The target is a DUF559 domain-containing protein from Alphaproteobacteria.

Target sequence: MRGRKEAPIRLARGLRVNQTDEETVLWNRIRNRQIDGHKFARQIPIGRYSCDFVCREKKLVIEVDGGQHADSVADVVRDRYMADEGYRVLRFWNNDVLGNIEGVLLTIQSELAG

Starting minibinder sequence: QPPPDYLSREELERRAEEQLAEARRSGDLEAAFRRQFRELRRQTDYAGELAIYLVIVRKLLAQ

Computed backbone of the complex, before any changes:
Amino acid sequence: MRGRKEAPIRLARGLRVNQTDEETVLWNRIRNRQIDGHKFARQIPIGRYSCDFVCREKKLVIEVDGGQHADSVADVVRDRYMADEGYRVLRFWNNDVLGNIEGVLLTIQSELAG
Amino acid sequence: QPPPDYLSREELERRAEEQLAEARRSGDLEAAFRRQFRELRRQTDYAGELAIYLVIVRKLLAQ
């Protein structure tokens, strides 16, 4: 039951609960150029927005959110701003990150190839 | 709660099977799946449906 105590988190929390954050799960799979050698950085400001993950080389932004806060107007405005800056945005529902990490990574890889 | 208008896994499986059947009839696998890929991108801002769809397609093609 105690499986994933070894999250690579700078914070000393003691349990993987703090490291089962959907963003942390995804970061651990894309960091260190793990996806086809592409570099991602986290928590990167683009304009007035803080973006969860950014690959500047491929102009790709990845966002993870809860879906229940789907204010489509705000998302449209944010996505339009990113497009104006040359970025493509992949947005994942947090439950898909936790429940379908394989598919999430395949989708990211596909976008990086294109 | 899933995002609004989020397609179920069952519906995505149905669409993948239909596209594979169409691809077999037409002989143009890429065109069939590309059409569904574009449709899923139009229906929502979330890429999770595409992520589910890609896993389903990979499984079907591995048979």

All structures and binding effects described here are computed rather than measured.

## Variant 1

Y6W/A51G/R58D is predicted to fall far below the template, meaning the best design so far, here the starting one. In the template, binder Y6 hydrogen-bonds to target D96, A51 rests against target G103 and V104, and R58 forms a salt bridge with target E102. The variant has no reliable pose. Aspartate may repel E102, but the three effects cannot be separated.

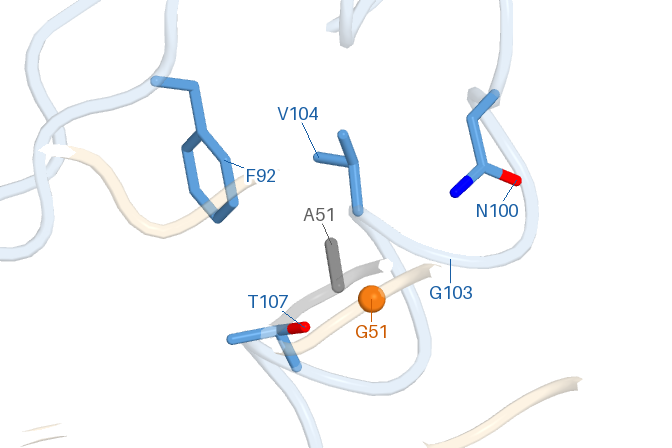
A51G beside target G103 and V104, with the old side chain gray, the new one orange and target residues blue. Only one of the repeated predictions is pictured each time, with dashes for its possible hydrogen bonds; the description keeps to bonds found in a majority of the models.

## Variant 2

If P3F is made, predicted binding improves, and this variant becomes the template. Both side chains at this loop position lie against target W93, and an aromatic ring may suit the indole better. Elsewhere, binder R41 gains contact with target L90 while binder P2 and Y6 leave W93, so the benefit need not be local.

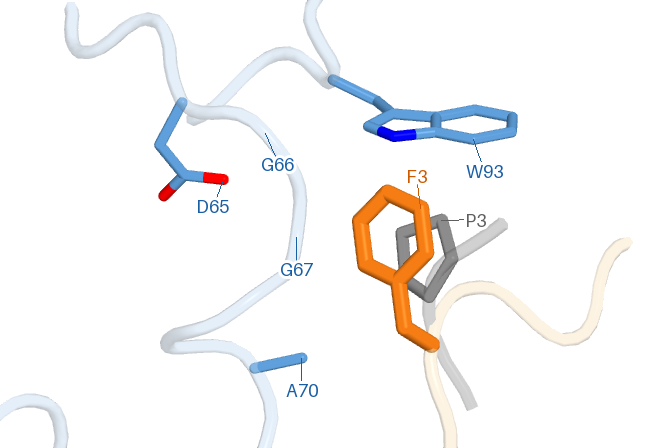
P3F with target W93, D65 and A70.

## Variant 3

Once Y6R/R38E/I52E is made, the binder is expected to grip far more loosely than the template. Binder Y6 originally bonds to target D96, whereas R38 in helix 2 has no steady partner and I52 in helix 3 only grazes target N100. Without a dependable model of the complex, the loss cannot be assigned to one replacement.

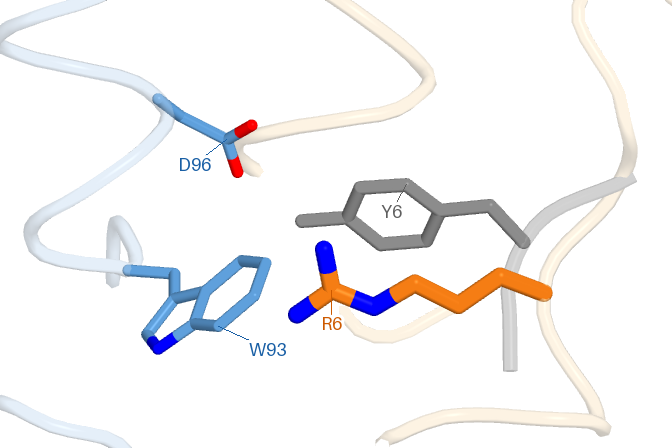
Y6R near target W93 and D96, with the variant laid onto the template's pose.

## Variant 4

Swapping in D45L/A47I/R58Q leaves a much weaker predicted binder, with no settled placement. In the template's loop, D45 brushes target R91, and A47 makes a backbone-to-backbone hydrogen bond with R91 while touching target F92. Branched isoleucine may crowd this pairing, and neutral glutamine cannot keep binder R58's salt bridge to target E102.

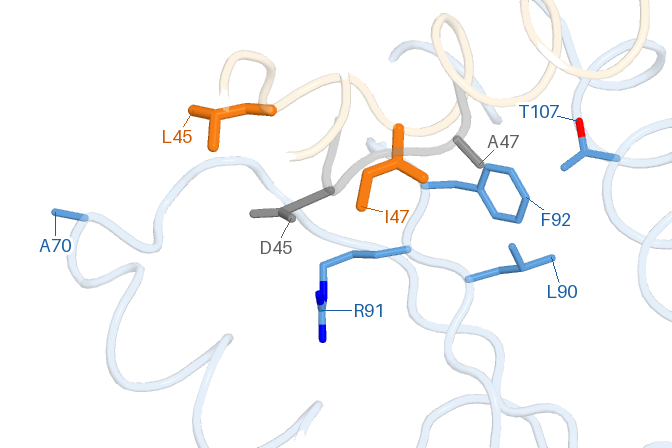
A47I and D45L beside target L90, R91 and F92.

## Variant 5

Calculations indicate that Y6R alone strongly disfavors complex formation. Arginine might seem a natural partner for target D96, which the binder's tyrosine touches and hydrogen-bonds to, yet no convincing pose emerges. The ring's shape may matter more to this loop than a complementary charge.

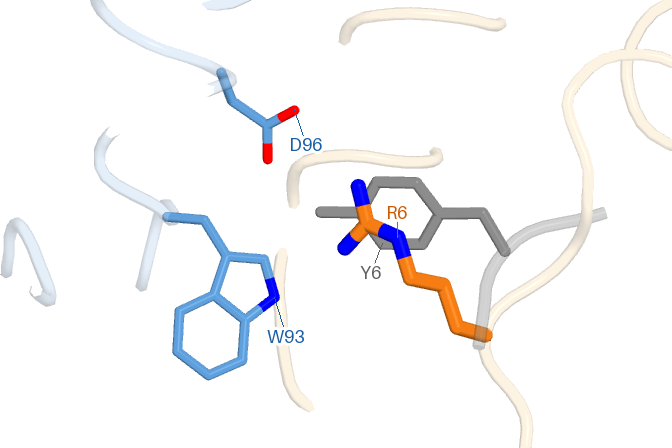
Y6R with target W93 and D96.

## Variant 6

R38E alone ranks far below the template in predicted binding and yields no trustworthy pose. The replacement reverses a charge on binder helix 2, but the original arginine has no lasting contact with the target, so the contacts do not explain the loss.

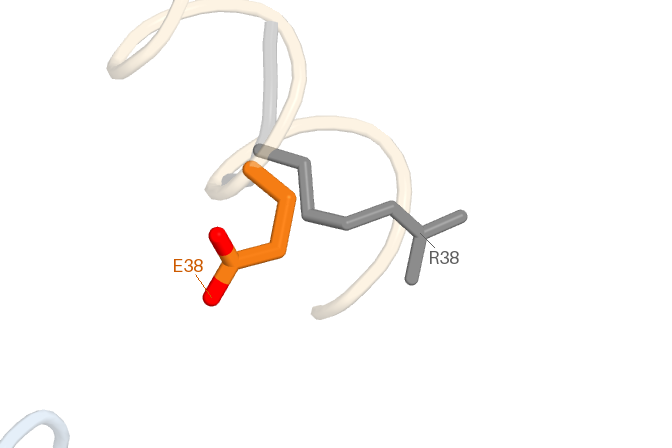
R38E laid onto the template's pose, with no target residue near enough to be drawn.

## Variant 7

If G48Y is made, binding is expected to be severely compromised. Binder G48, at the start of helix 3, lightly touches target F92 and D96. The variant cannot be placed reliably, and a plausible inference is that so close an approach leaves no room for a tyrosine ring.

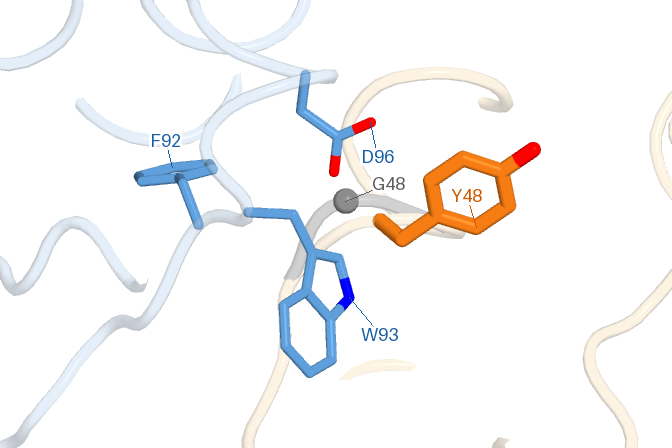
G48Y beside target F92, W93 and D96.

## Variant 8

With Q1K/F37V/A51L in place, the modelled grip is far looser than the template's and the pose is uncertain. Binder Q1 has no regular partner to lose, but F37 lies against target S110 and A51 against target G103. Valine may leave a gap at the first site, while leucine may wedge the helices apart at the second.

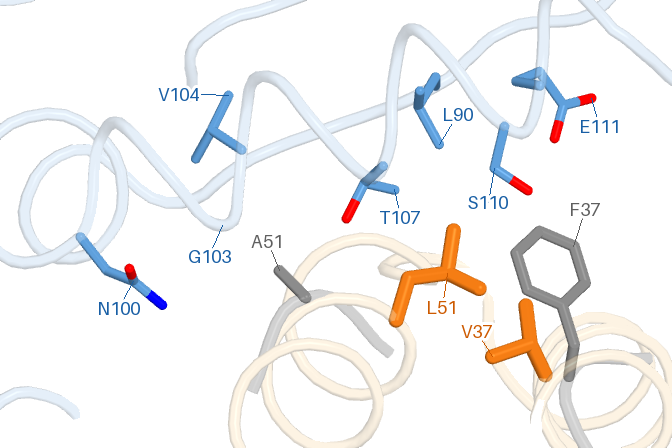
A51L and F37V with target G103, V104, T107 and S110.

## Variant 9

Introducing Y6S/L54Q/R58K gives a much weaker binder in the calculations, with no well-defined complex. Serine removes the binder's ring beside target D96, and glutamine puts a polar amide where L54 meets target L106 and T107. Lysine keeps the charge facing target E102 but lacks arginine's geometry. Any of these could contribute.

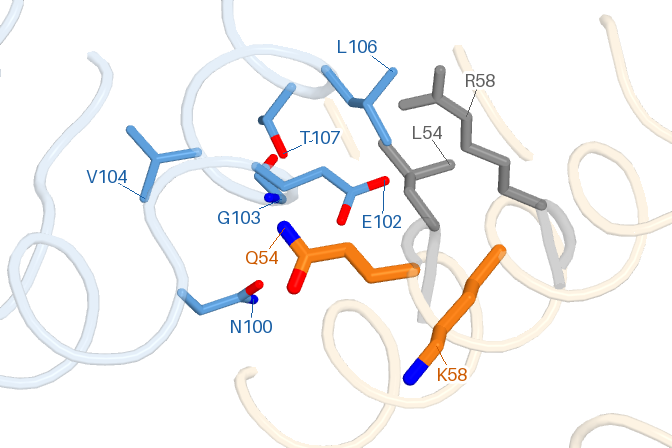
L54Q and R58K near target E102, L106 and T107, laid onto the template's pose.

## Variant 10

Calculations indicate that R38E/I52E/L54V favors complex formation, and all three replacements join P3F in the template. The pose shifts, and binder E38 forms a salt bridge with target R88. The smaller V54 keeps target L106 but releases T107, while E52, like the isoleucine before it, only skims target N100.

Binder helix 2 gains further contacts: F33 meets target S110, R34 hydrogen-bonds to that residue's backbone, and F37 reaches target T107. Meanwhile, binder F3 leaves target W93, and Y6 loses its hydrogen bond to target D96. Since R38E alone is strongly unfavorable, its effect evidently depends on one or both companions, perhaps because the shifted pose brings R88 within reach.

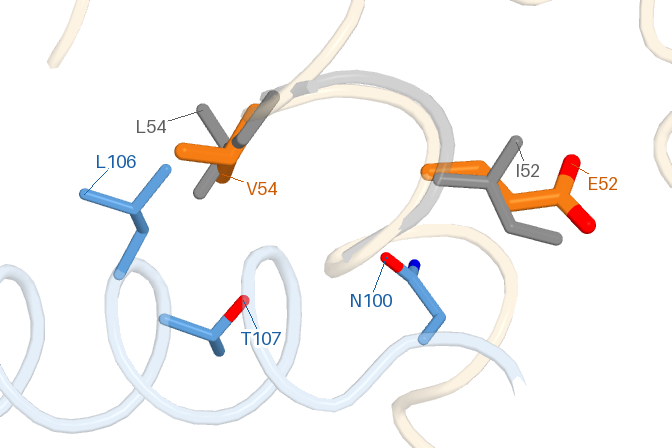
L54V and I52E with target N100, L106 and T107.

## Variant 11

R34V/E38D/A51G is predicted to underperform the new template by a wide margin, and its pose is unresolved. Valine's side chain cannot reproduce the bond from binder R34 to target S110, and the shorter aspartate may not reach target R88. Glycine removes the methyl facing target G103 and V104 and may loosen helix 3. None of these effects is isolated.

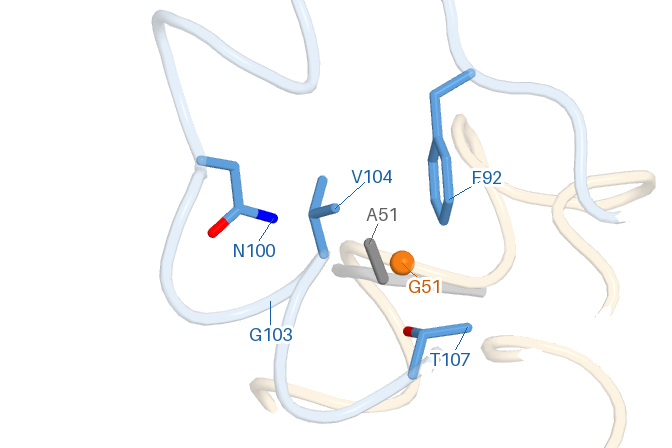
A51G near target G103 and V104, laid onto the template's pose.

## Variant 12

If R15K/Q43Y/E52N is made, computed binding deteriorates greatly and no credible pose remains. Binder R15 in helix 1 and Q43 in helix 2 have no persistent target partners, and E52 scarcely reaches target N100. The contacts leave this result unexplained.

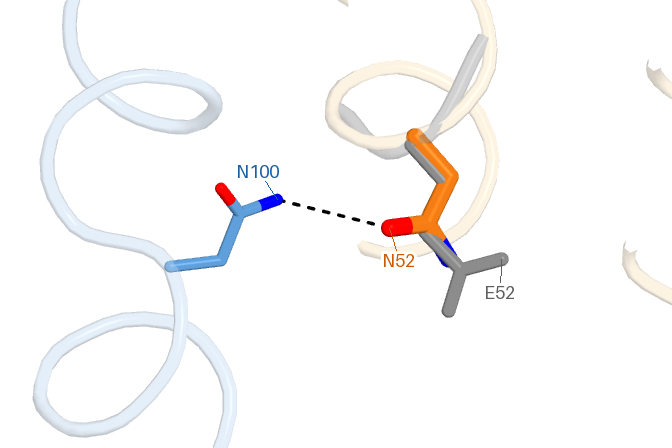
E52N beside target N100.

## Variant 13

Once F3P restores the starting proline, the binder is predicted to hold the target far more loosely. Yet P3 touches target W93, whereas F3 has no steady contact in this template. Binder Y6 also regains its bond to target D96, and V55 meets target E102. These added contacts do not explain the loss; phenylalanine may act indirectly, through the conformation of the loop.

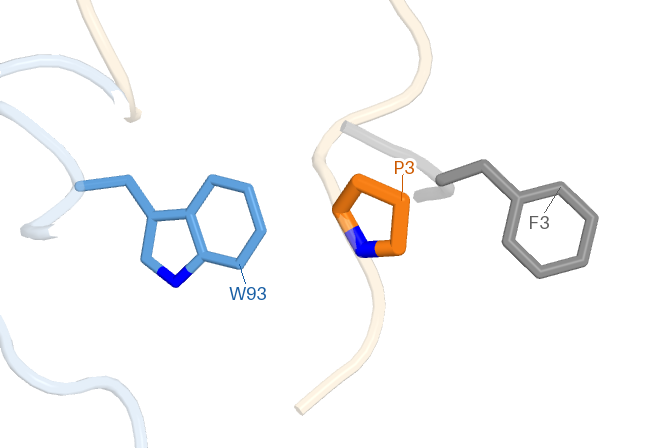
F3P beside target W93, with the template binder laid onto the variant's pose.

## Variant 14

Swapping in R34H leaves a weaker predicted binder. The arginine reaches from binder helix 2 to the backbone of target S110, while the shorter histidine finds no stable partner. Binder E38 also comes close to the like charge of target E111. Both the lost hydrogen bond and this repulsion may contribute.

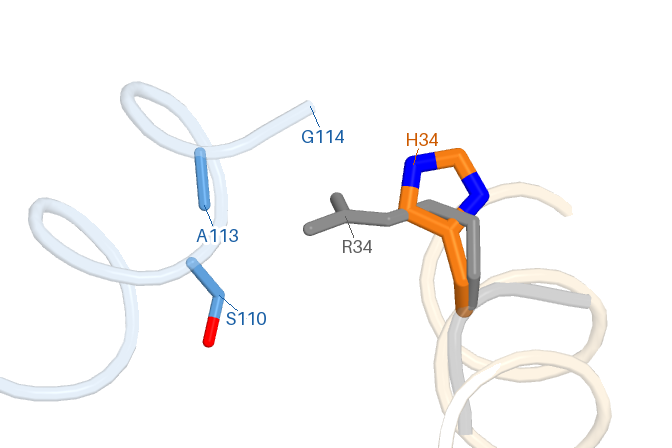
R34H with target S110, A113 and G114.

## Variant 15

By calculation, Y46F strongly disfavors complex formation and leaves the binding mode undefined. The binder's loop residue Y46 nestles among target D65, H69, R91, F92 and W93 and hydrogen-bonds to D65. Phenylalanine lacks only the hydroxyl, which suggests that this polar anchor is needed as well as the ring.

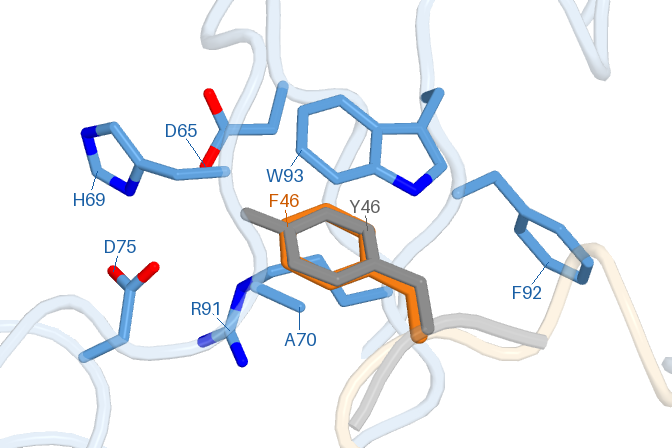
Y46F among target D65, H69, R91, F92 and W93.

## Variant 16

R34Q/R41L/A47I stands far below the template in predicted binding, without a secure pose. Binder R41, though near the like charge of target R88, touches target L90, bonds to the V89 backbone and forms a salt bridge with E111. Leucine can supply neither polar interaction. Glutamine may also fall short of target S110, and isoleucine may disturb the backbone pairing with target R91, so no single cause is established.

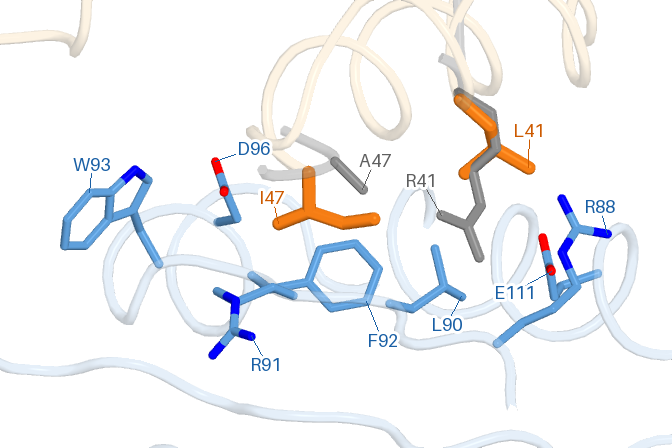
R41L and A47I near target R88, L90, R91, F92 and E111, laid onto the template's pose.

## What the target wants

The best design is variant 10, which carries P3F/R38E/I52E/L54V. It is predicted to bind far better than the start, with a confidently modelled interface.

Final sequence: QPFPDYLSREELERRAEEQLAEARRSGDLEAAFRRQFEELRRQTDYAGELAEYVVIVRKLLAQ

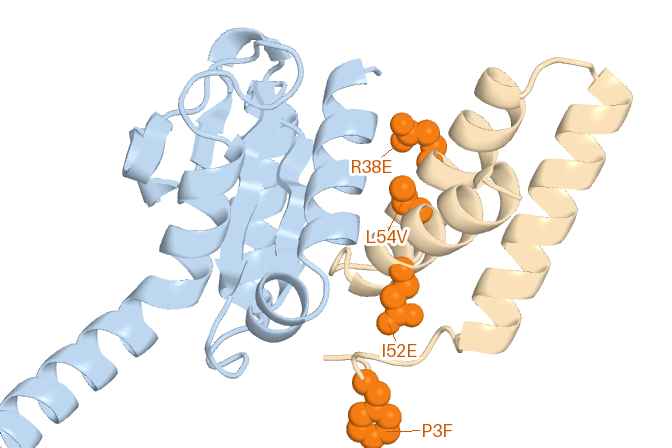
The whole final complex, with the target pale blue, the binder pale orange and side chains that differ from the start as orange spheres.

The predictions favor a binder loop fitted against the target's strands, with tyrosine at position 46 bonding to target D65 and small residues at 47 and 48, where the binder approaches target R91 and F92. Along helix 3, they favor compact nonpolar contacts from L50, A51 and V54 to target G103, V104, L106 and T107, with R58 reaching target E102. The preferences at binder positions 47, 51, 54 and 58 rest on combined replacements and are less certain.

On helix 2, the favored arrangement sets aromatic F33 and F37 against target S110. Long arginines at 34 and 41 reach the target's backbone, and R41 also pairs with target E111. Glutamate at 38 pairs with target R88, but is favored only in the company of E52 and V54. Near the binder's N-terminus, phenylalanine is preferred to proline at 3 and tyrosine to arginine at 6, for reasons the contacts do not settle.

The predictions argue against removing the hydroxyl of binder Y46, adding bulk at G48, shortening R34 to histidine or reversing the charge at 38 on its own.